The target was Cyclin-dependent kinase 2-interacting protein from Clastoptera arizonana.

Target sequence: MNSKDKSTPIGNISNNTSRFSPVSVQESPVKKSVNLTGNVRQVRDCVADLFNLIQEWNSLHLIGCTMLRSISDLKLPSLNDTKVDGGSCYTQPLQLLCNQLDSTCSKLKEIFQKMEIVLKNLSGITKLEQFQNVSKILFLTWQTSQFEKTCQDIVAAYLTELNLKMYVKSNVAHCTTKASLMFHVASWVHQPYIEEYISFKLETMLKETGHR

Starting binder: DDDDDDDDDFLLQLFAGLTEADIEFMREVLLPLVKRMQKRYEAKENGDDDDDDEDVGIFEEIGTSPEDFLERLESKLKQLEKVEKKLKKKKKK

Predicted starting complex, target first:
């Protein structure tokens, strides 16, 4: 059942007294407890949104990998024979796959735009806290500005990666050499601008906000 | 018989997501390819020959340089090597 141990309720609400507890509020006239509670919730929601958006990105990324596998299967035979016009390299099956890849990229762009909104919301909270002189450590060890900085780094990486994926989408079907095809496919698959530490940064944000 | 098995094998392994295969592909195929693209990029800026439609305009379109792109791929290779070490630890379990 619900218990106080740490193993099951990772988001245990009682792990510190500053989390939405009116009892921990000082009698400060500026009602810092109310502002902190609202800002804490907003930051937690932003971190959850960012995590979910990255999971959606990962799913769409893998869908694109599948489409690129199919595009490669259609193009490789004509590229191996060095034909200039791979026998109507824009055949009906290839056109359908390119349309699907384009749709996948449109969805990736929507995900990125939502990441930008998350960053904008964090920036707004940081600025509000600066004007209110309540810029304190509100979570385990982080101030709100550290969440904003981390999110900015993540968003910047995903922007460059989105641009790369959009380029691959627009150009992969027009490749005339195996080398070009392999470059486009590998660039999508390896996501060079989304480095492994993004997962560590995100996990840290989740721990700081009590989602872990 | 199909005489393009080597290239097809690399693409197959790339899509399969095998860590050792990914490391081999990055080291043997992708990095040398990007290095050749870097040379073509420099040649195009000088107005030299370009022998195919392998377009190096990608770097301007995505807002990066061939040097930065190569650096990112090398960083990715190091990350894959770390994952391989983790997988070896899990097999020891």

All structures and changes in binding described here came from prediction, not measurement.

## Design 1: L14W and F15Q

In the binder's first helix, L14 lay against target V185, A186, V189 and H190, and F15 against target L68, R69, V185 and V189. Swapping both left predicted binding about the same, so the starting binder remained the working design. W14 kept V185 and V189, while Q15 found no lasting partner, suggesting that the phenylalanine's packing was dispensable.

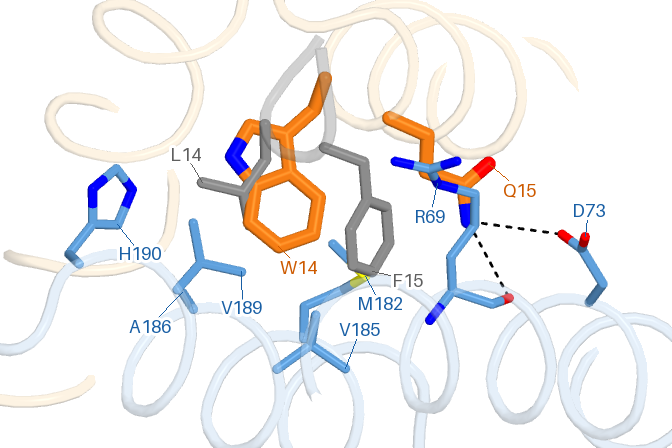
L14W and F15Q near target R69, V185 and V189, with old side chains in gray, new ones in orange and target residues in blue. These views use one predicted model apiece and draw its polar contacts as dashes; the description keeps to bonds found in a majority of the models.

## Design 2: F15M and I62T

F15M came with a swap in the third helix, where I62 touched target N163, L164 and Y193. The pair scored far below the working design. The binder shifted, M15 made no steady contact, and T62 kept only L164. A smaller, polar threonine probably suited that largely nonpolar patch poorly.

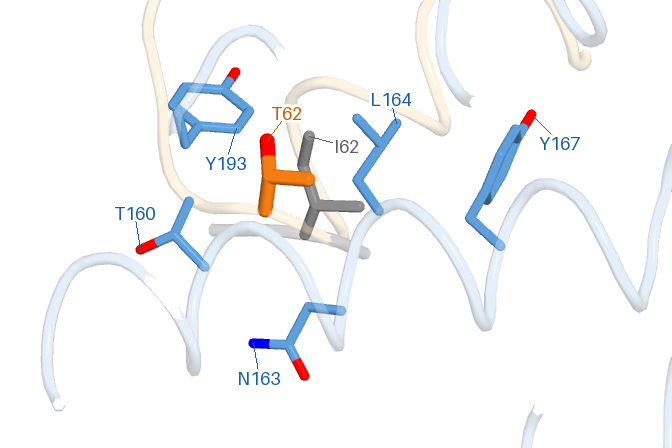
I62T beside target N163, L164 and Y193.

## Design 3: E54W, I62H and F69V

Alongside I62, this design changed binder E54, a loop residue with no regular partner, and F69, which rested on target L164, F183, P192 and Y193. By the model, it was far less likely to bind. It could not be placed reliably, so lost hydrophobic packing was only a possible explanation.

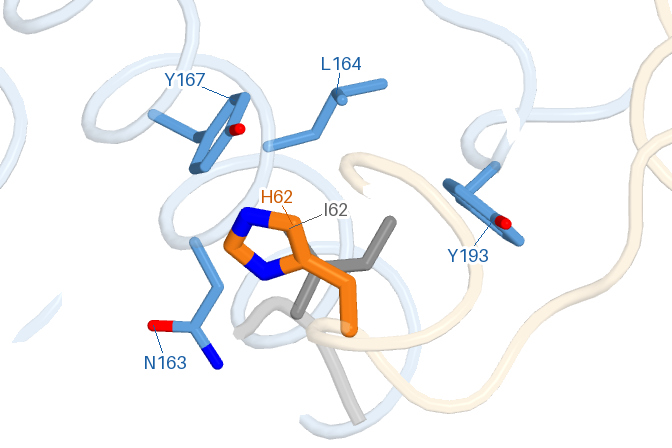
I62H with target N163, L164, Y167 and Y193.

## Design 4: F25Y and S75N

Binder F25 touched target A186, and S75 grazed target E195. With both swapped, predicted affinity was higher, and this became the working design. Y25 kept A186, added packing on target M182 and hydrogen-bonded to its backbone, while N75 hydrogen-bonded to E195. Tyrosine's added hydroxyl, asparagine's longer reach or both may have helped.

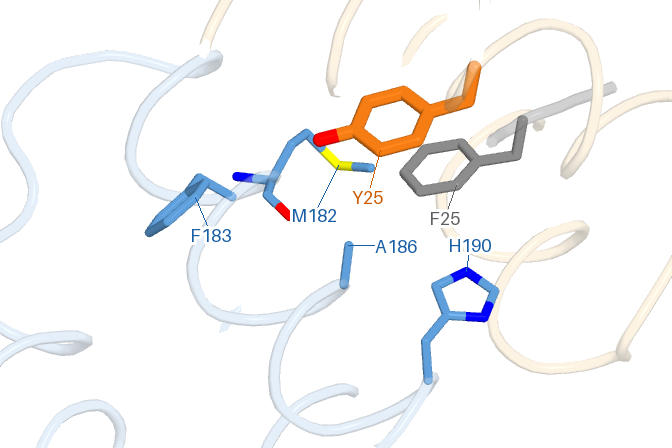
F25Y near target M182 and A186.

## Design 5: E61Q, I62V and K76Y

Binder E61 leaned on target Y167, next to I62 and its patch, while K76 hydrogen-bonded to the backbone of target H190 and I194. Predicted binding was far weaker after the swaps. No trustworthy pose emerged, though trimming I62 or removing lysine's amine could each have been costly.

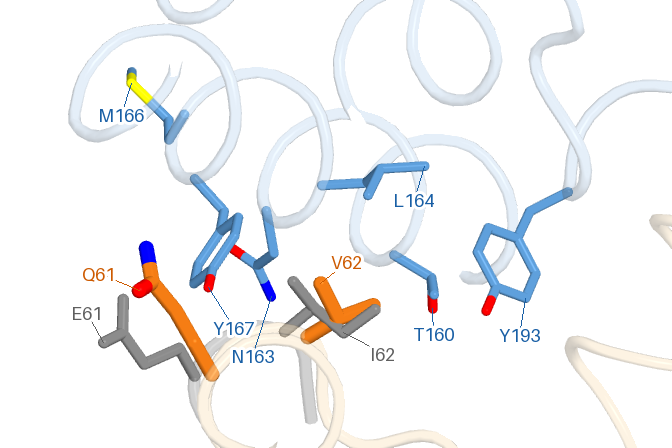
I62V and E61Q with target N163, L164, Y167 and Y193.

## Design 6: L11Y, I62F and F69L

Binder L11 touched target L76 and M182, while I62 and F69 shared target L164 and Y193. This combination scored far below the working design. Its placement was uncertain, leaving no contacts to explain why, but a rigid ring may have fitted poorly at position 62.

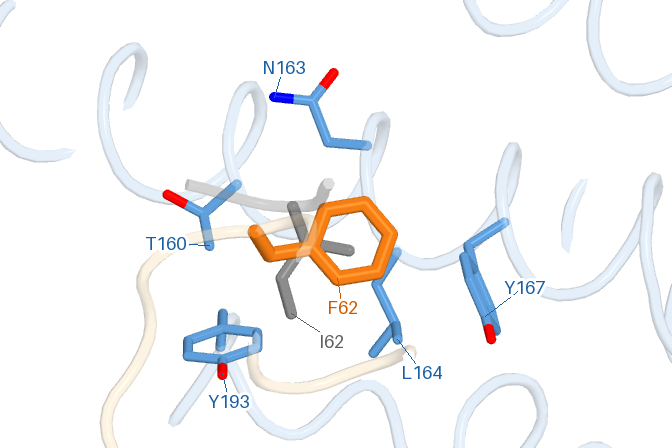
I62F near target N163, L164 and Y193.

## Design 7: D7R, L30E and E61I

Binder D7, L30 and E61 sat against target K178, F183 and Y167, respectively. Replacing them gave lower predicted affinity. In a shifted pose, R7 formed a salt bridge with target E196, E30 hydrogen-bonded to target H190, and I61 stayed on Y167. The new polar links apparently did not repay the packing lost on F183 and along the binder's first helix.

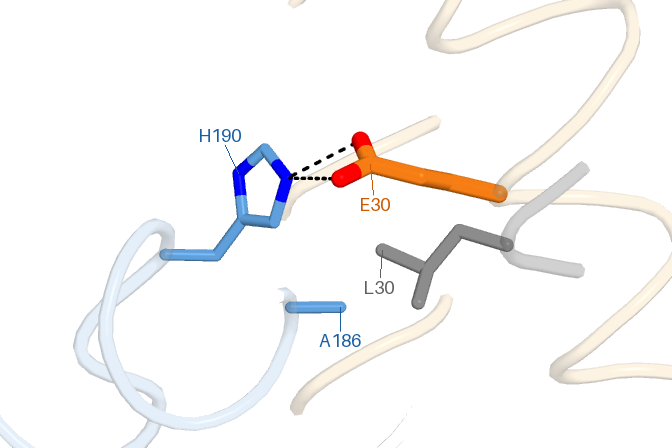
L30E near target A186 and H190, with the old binder laid onto the new pose.

## Design 8: L12F, M26Y and R72L

Binder L12 had no steady partner, M26 touched target H190, and R72 lay along target P192 and Y193 while forming a salt bridge with E195. The model rated the variant far less likely to bind. The binder moved, and neither F12 nor Y26 held on to the target. L72 kept the packing but lacked the charge for the salt bridge, one plausible part of the loss.

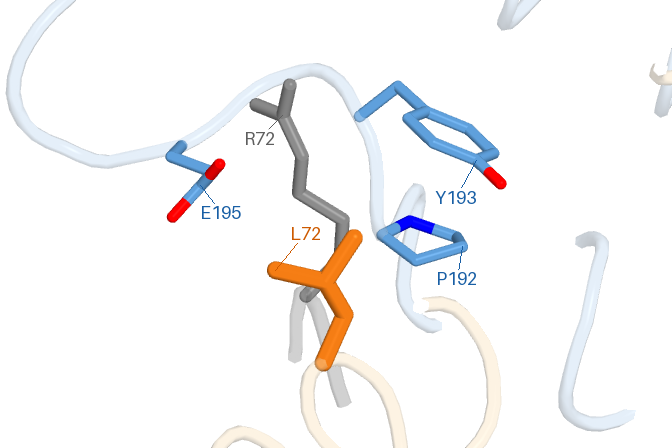
R72L beside target P192, Y193 and E195.

## Design 9: L33V, D55E and F69H

Binder L33 touched target F183, D55 made no lasting contact, and F69 still met target L164, F183, P192 and Y193. The result scored above the working design and replaced it.

H69 kept most of that packing and hydrogen-bonded to target S187 and Y193. V33 touched target M182, F183 and A186, and E55 reached F183. The pose also shifted, taking binder F10 from M182 to target E196 and S199. A polar ring seemed well suited to a site mixing hydrophobic surface with hydroxyl groups, although no swap could be credited alone.

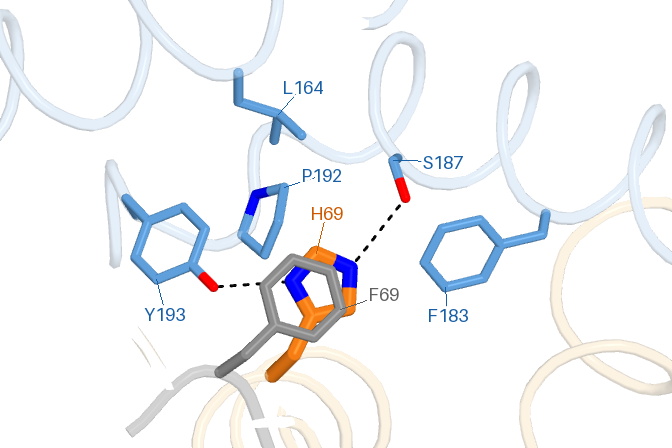
F69H among target L164, F183, S187 and Y193.

## Design 10: V29I, E55G and H69S

These swaps replaced the newly installed E55 and H69, plus V29, which sat on target V185 and A186. Predicted affinity came out far lower. S69 kept its hydrogen bond and packing with target Y193 but lost L164, F183 and S187, while I29 and G55 only brushed the target. Uncovering F183 probably contributed.

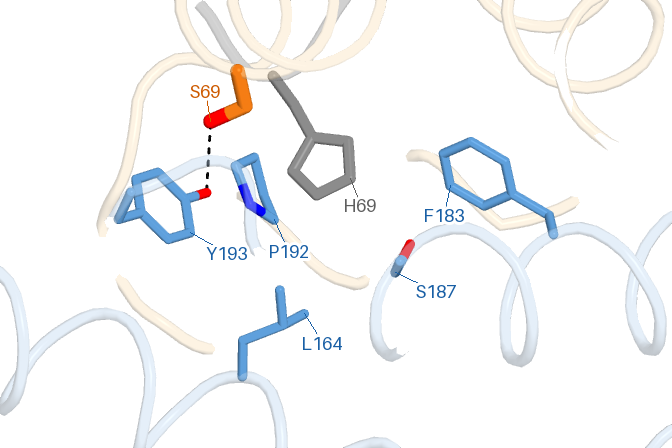
H69S with target F183, S187 and Y193.

## Design 11: I58M and I62V

Binder I58 covered target L164, Y167 and F183, and I62 met target N163 and L164. With these swaps, predicted binding was far weaker. There was no dependable pose to interpret, but valine at 62 had also appeared in design 5, hinting that even slight shortening there mattered.

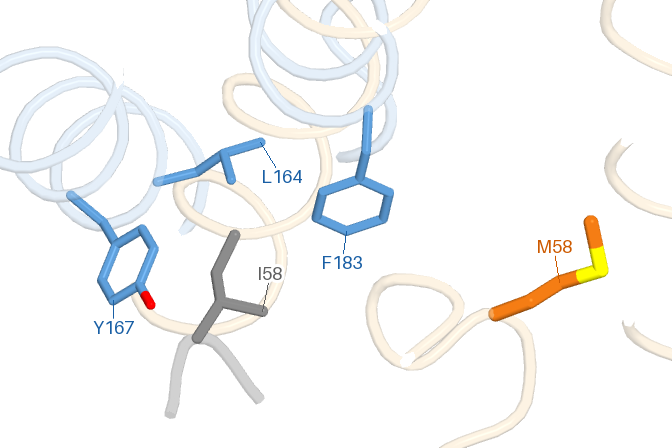
I58M near target L164, Y167 and F183, with the variant laid onto the earlier design's pose.

## Design 12: F15Y, R36M and I58F

Binder F15 by now had no stable contact, R36 touched target A179, and I58 still covered target L164, Y167 and F183. By the model, this design was more likely to bind, and it became the working design. F58 kept isoleucine's partners, reached target S187 and made a backbone hydrogen bond to Y167. Y15 stayed unengaged and M36 only skimmed the target, making the larger ring at 58 the likeliest, though unproven, contributor.

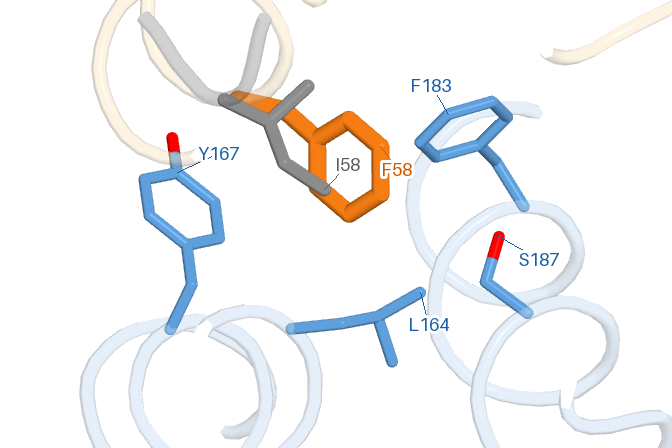
I58F among target L164, Y167, F183 and S187.

## Design 13: L14M, P32K and F59Y

Binder L14 now rested on target E196 and F59 on target F183, while P32 had no regular partner. Predicted affinity was essentially unchanged, and the swaps were not kept. M14 grazed target I194 and S199, K32 found no partner, and Y59 stayed on F183, where either aromatic ring seemed to serve.

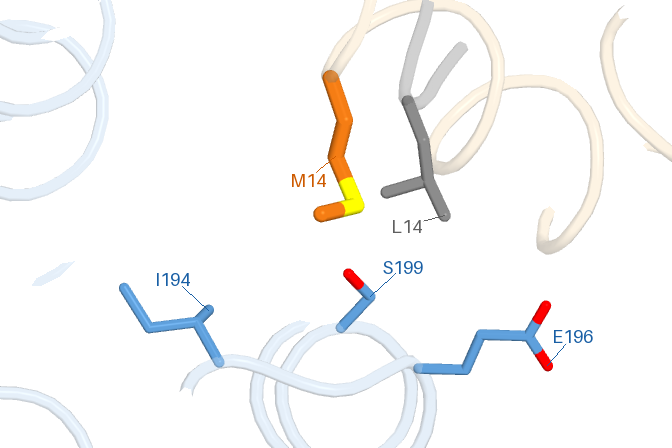
L14M near target I194, E196 and S199.

## Design 14: L14M, L18F and G57K

L14M returned with swaps at binder L18 and G57, which lightly touched target L62 and Y167, respectively. The variant scored below the working design. M14 met target E196 and S199, F18 settled on L62, and K57 had no steady contact. The pose shifted, and binder F58 and T64 lost hydrogen bonds to target Y167 and Y193, which may have outweighed the added packing.

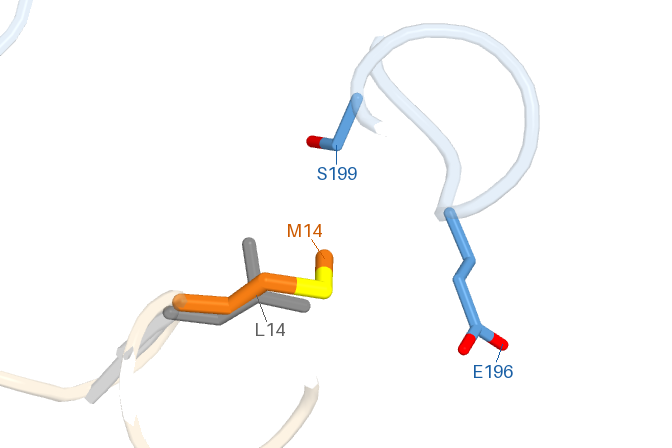
L14M beside target E196 and S199.

## Design 15: D22E and M26N

Binder D22 formed a salt bridge with target R69, and M26 lay over target V189 and H190. Swapping them made predicted binding weaker. E22 lost the bridge despite keeping the charge. N26 retained V189 and a backbone hydrogen bond to H190, but no longer packed against that histidine. Side-chain length probably mattered at one or both positions.

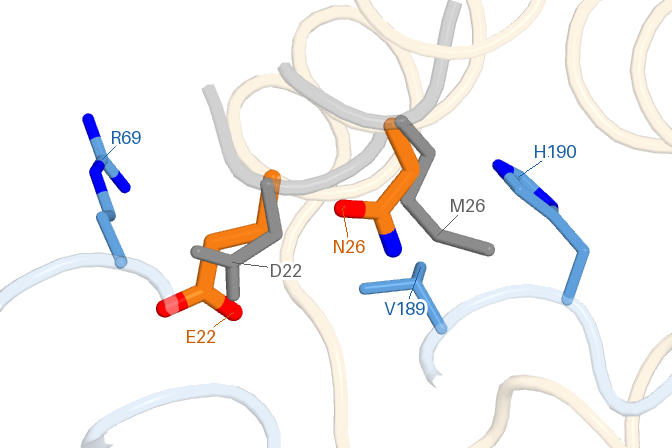
M26N and D22E with target R69, V189 and H190.

## Design 16: L31E, I62M and E84D

Of these binder residues, only I62 steadily touched the target, at N163 and L164. The variant scored about level with the working design, which stayed. M62 kept both partners and added target T160 and Y193, though the salt bridge to target R69 was among contacts lost elsewhere. Flexible, nonpolar methionine apparently could stand in for isoleucine.

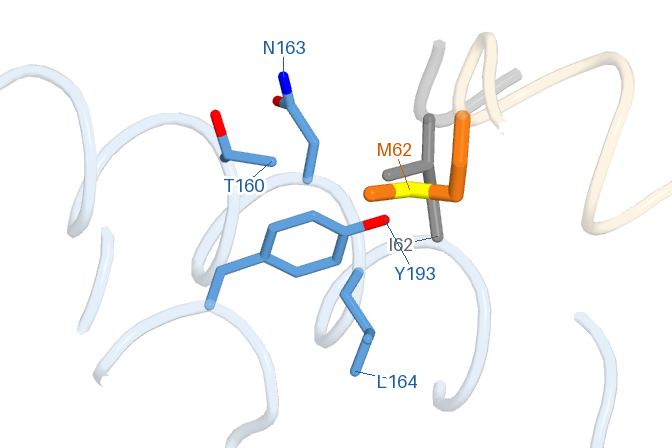
I62M among target T160, N163, L164 and Y193.

## What this target wanted

Design 12 was the best overall, with far stronger predicted binding than the start and a confidently modelled interface. It carried F15Y, F25Y, L33V, R36M, D55E, I58F, F69H and S75N.

Final binder: DDDDDDDDDFLLQLYAGLTEADIEYMREVLLPVVKMMQKRYEAKENGDDDDDDEEVGFFEEIGTSPEDHLERLENKLKQLEKVEKKLKKKKKK

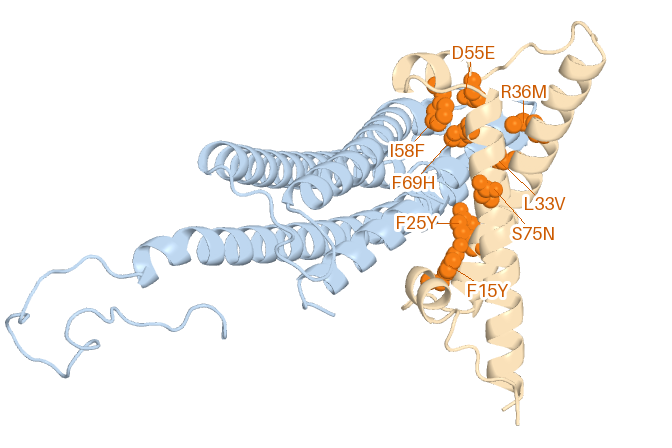
The final complex, with the target in pale blue, the binder in pale orange and side chains that differ from the start as orange spheres.

The predictions favored covering target L164, Y167, F183 and Y193 with well-fitted side chains: phenylalanine at binder position 58, isoleucine or methionine at 62, and histidine at 69, which combined packing with hydrogen bonds. Binder V33, M37, E55 and F59 completed the cover on F183.

Around that core, they favored tyrosine at binder position 25, methionine at 26 against target V189 and H190, and lysine at 76 to reach the target's backbone. Binder D22 and R72 supplied opposite charges for target R69 and E195.

The predictions went against designs with smaller, polar or aromatic residues at 62, no ring at 69, or swaps at the salt-bridging positions 22 and 72. Because swaps always came in groups, each preference remained an inference.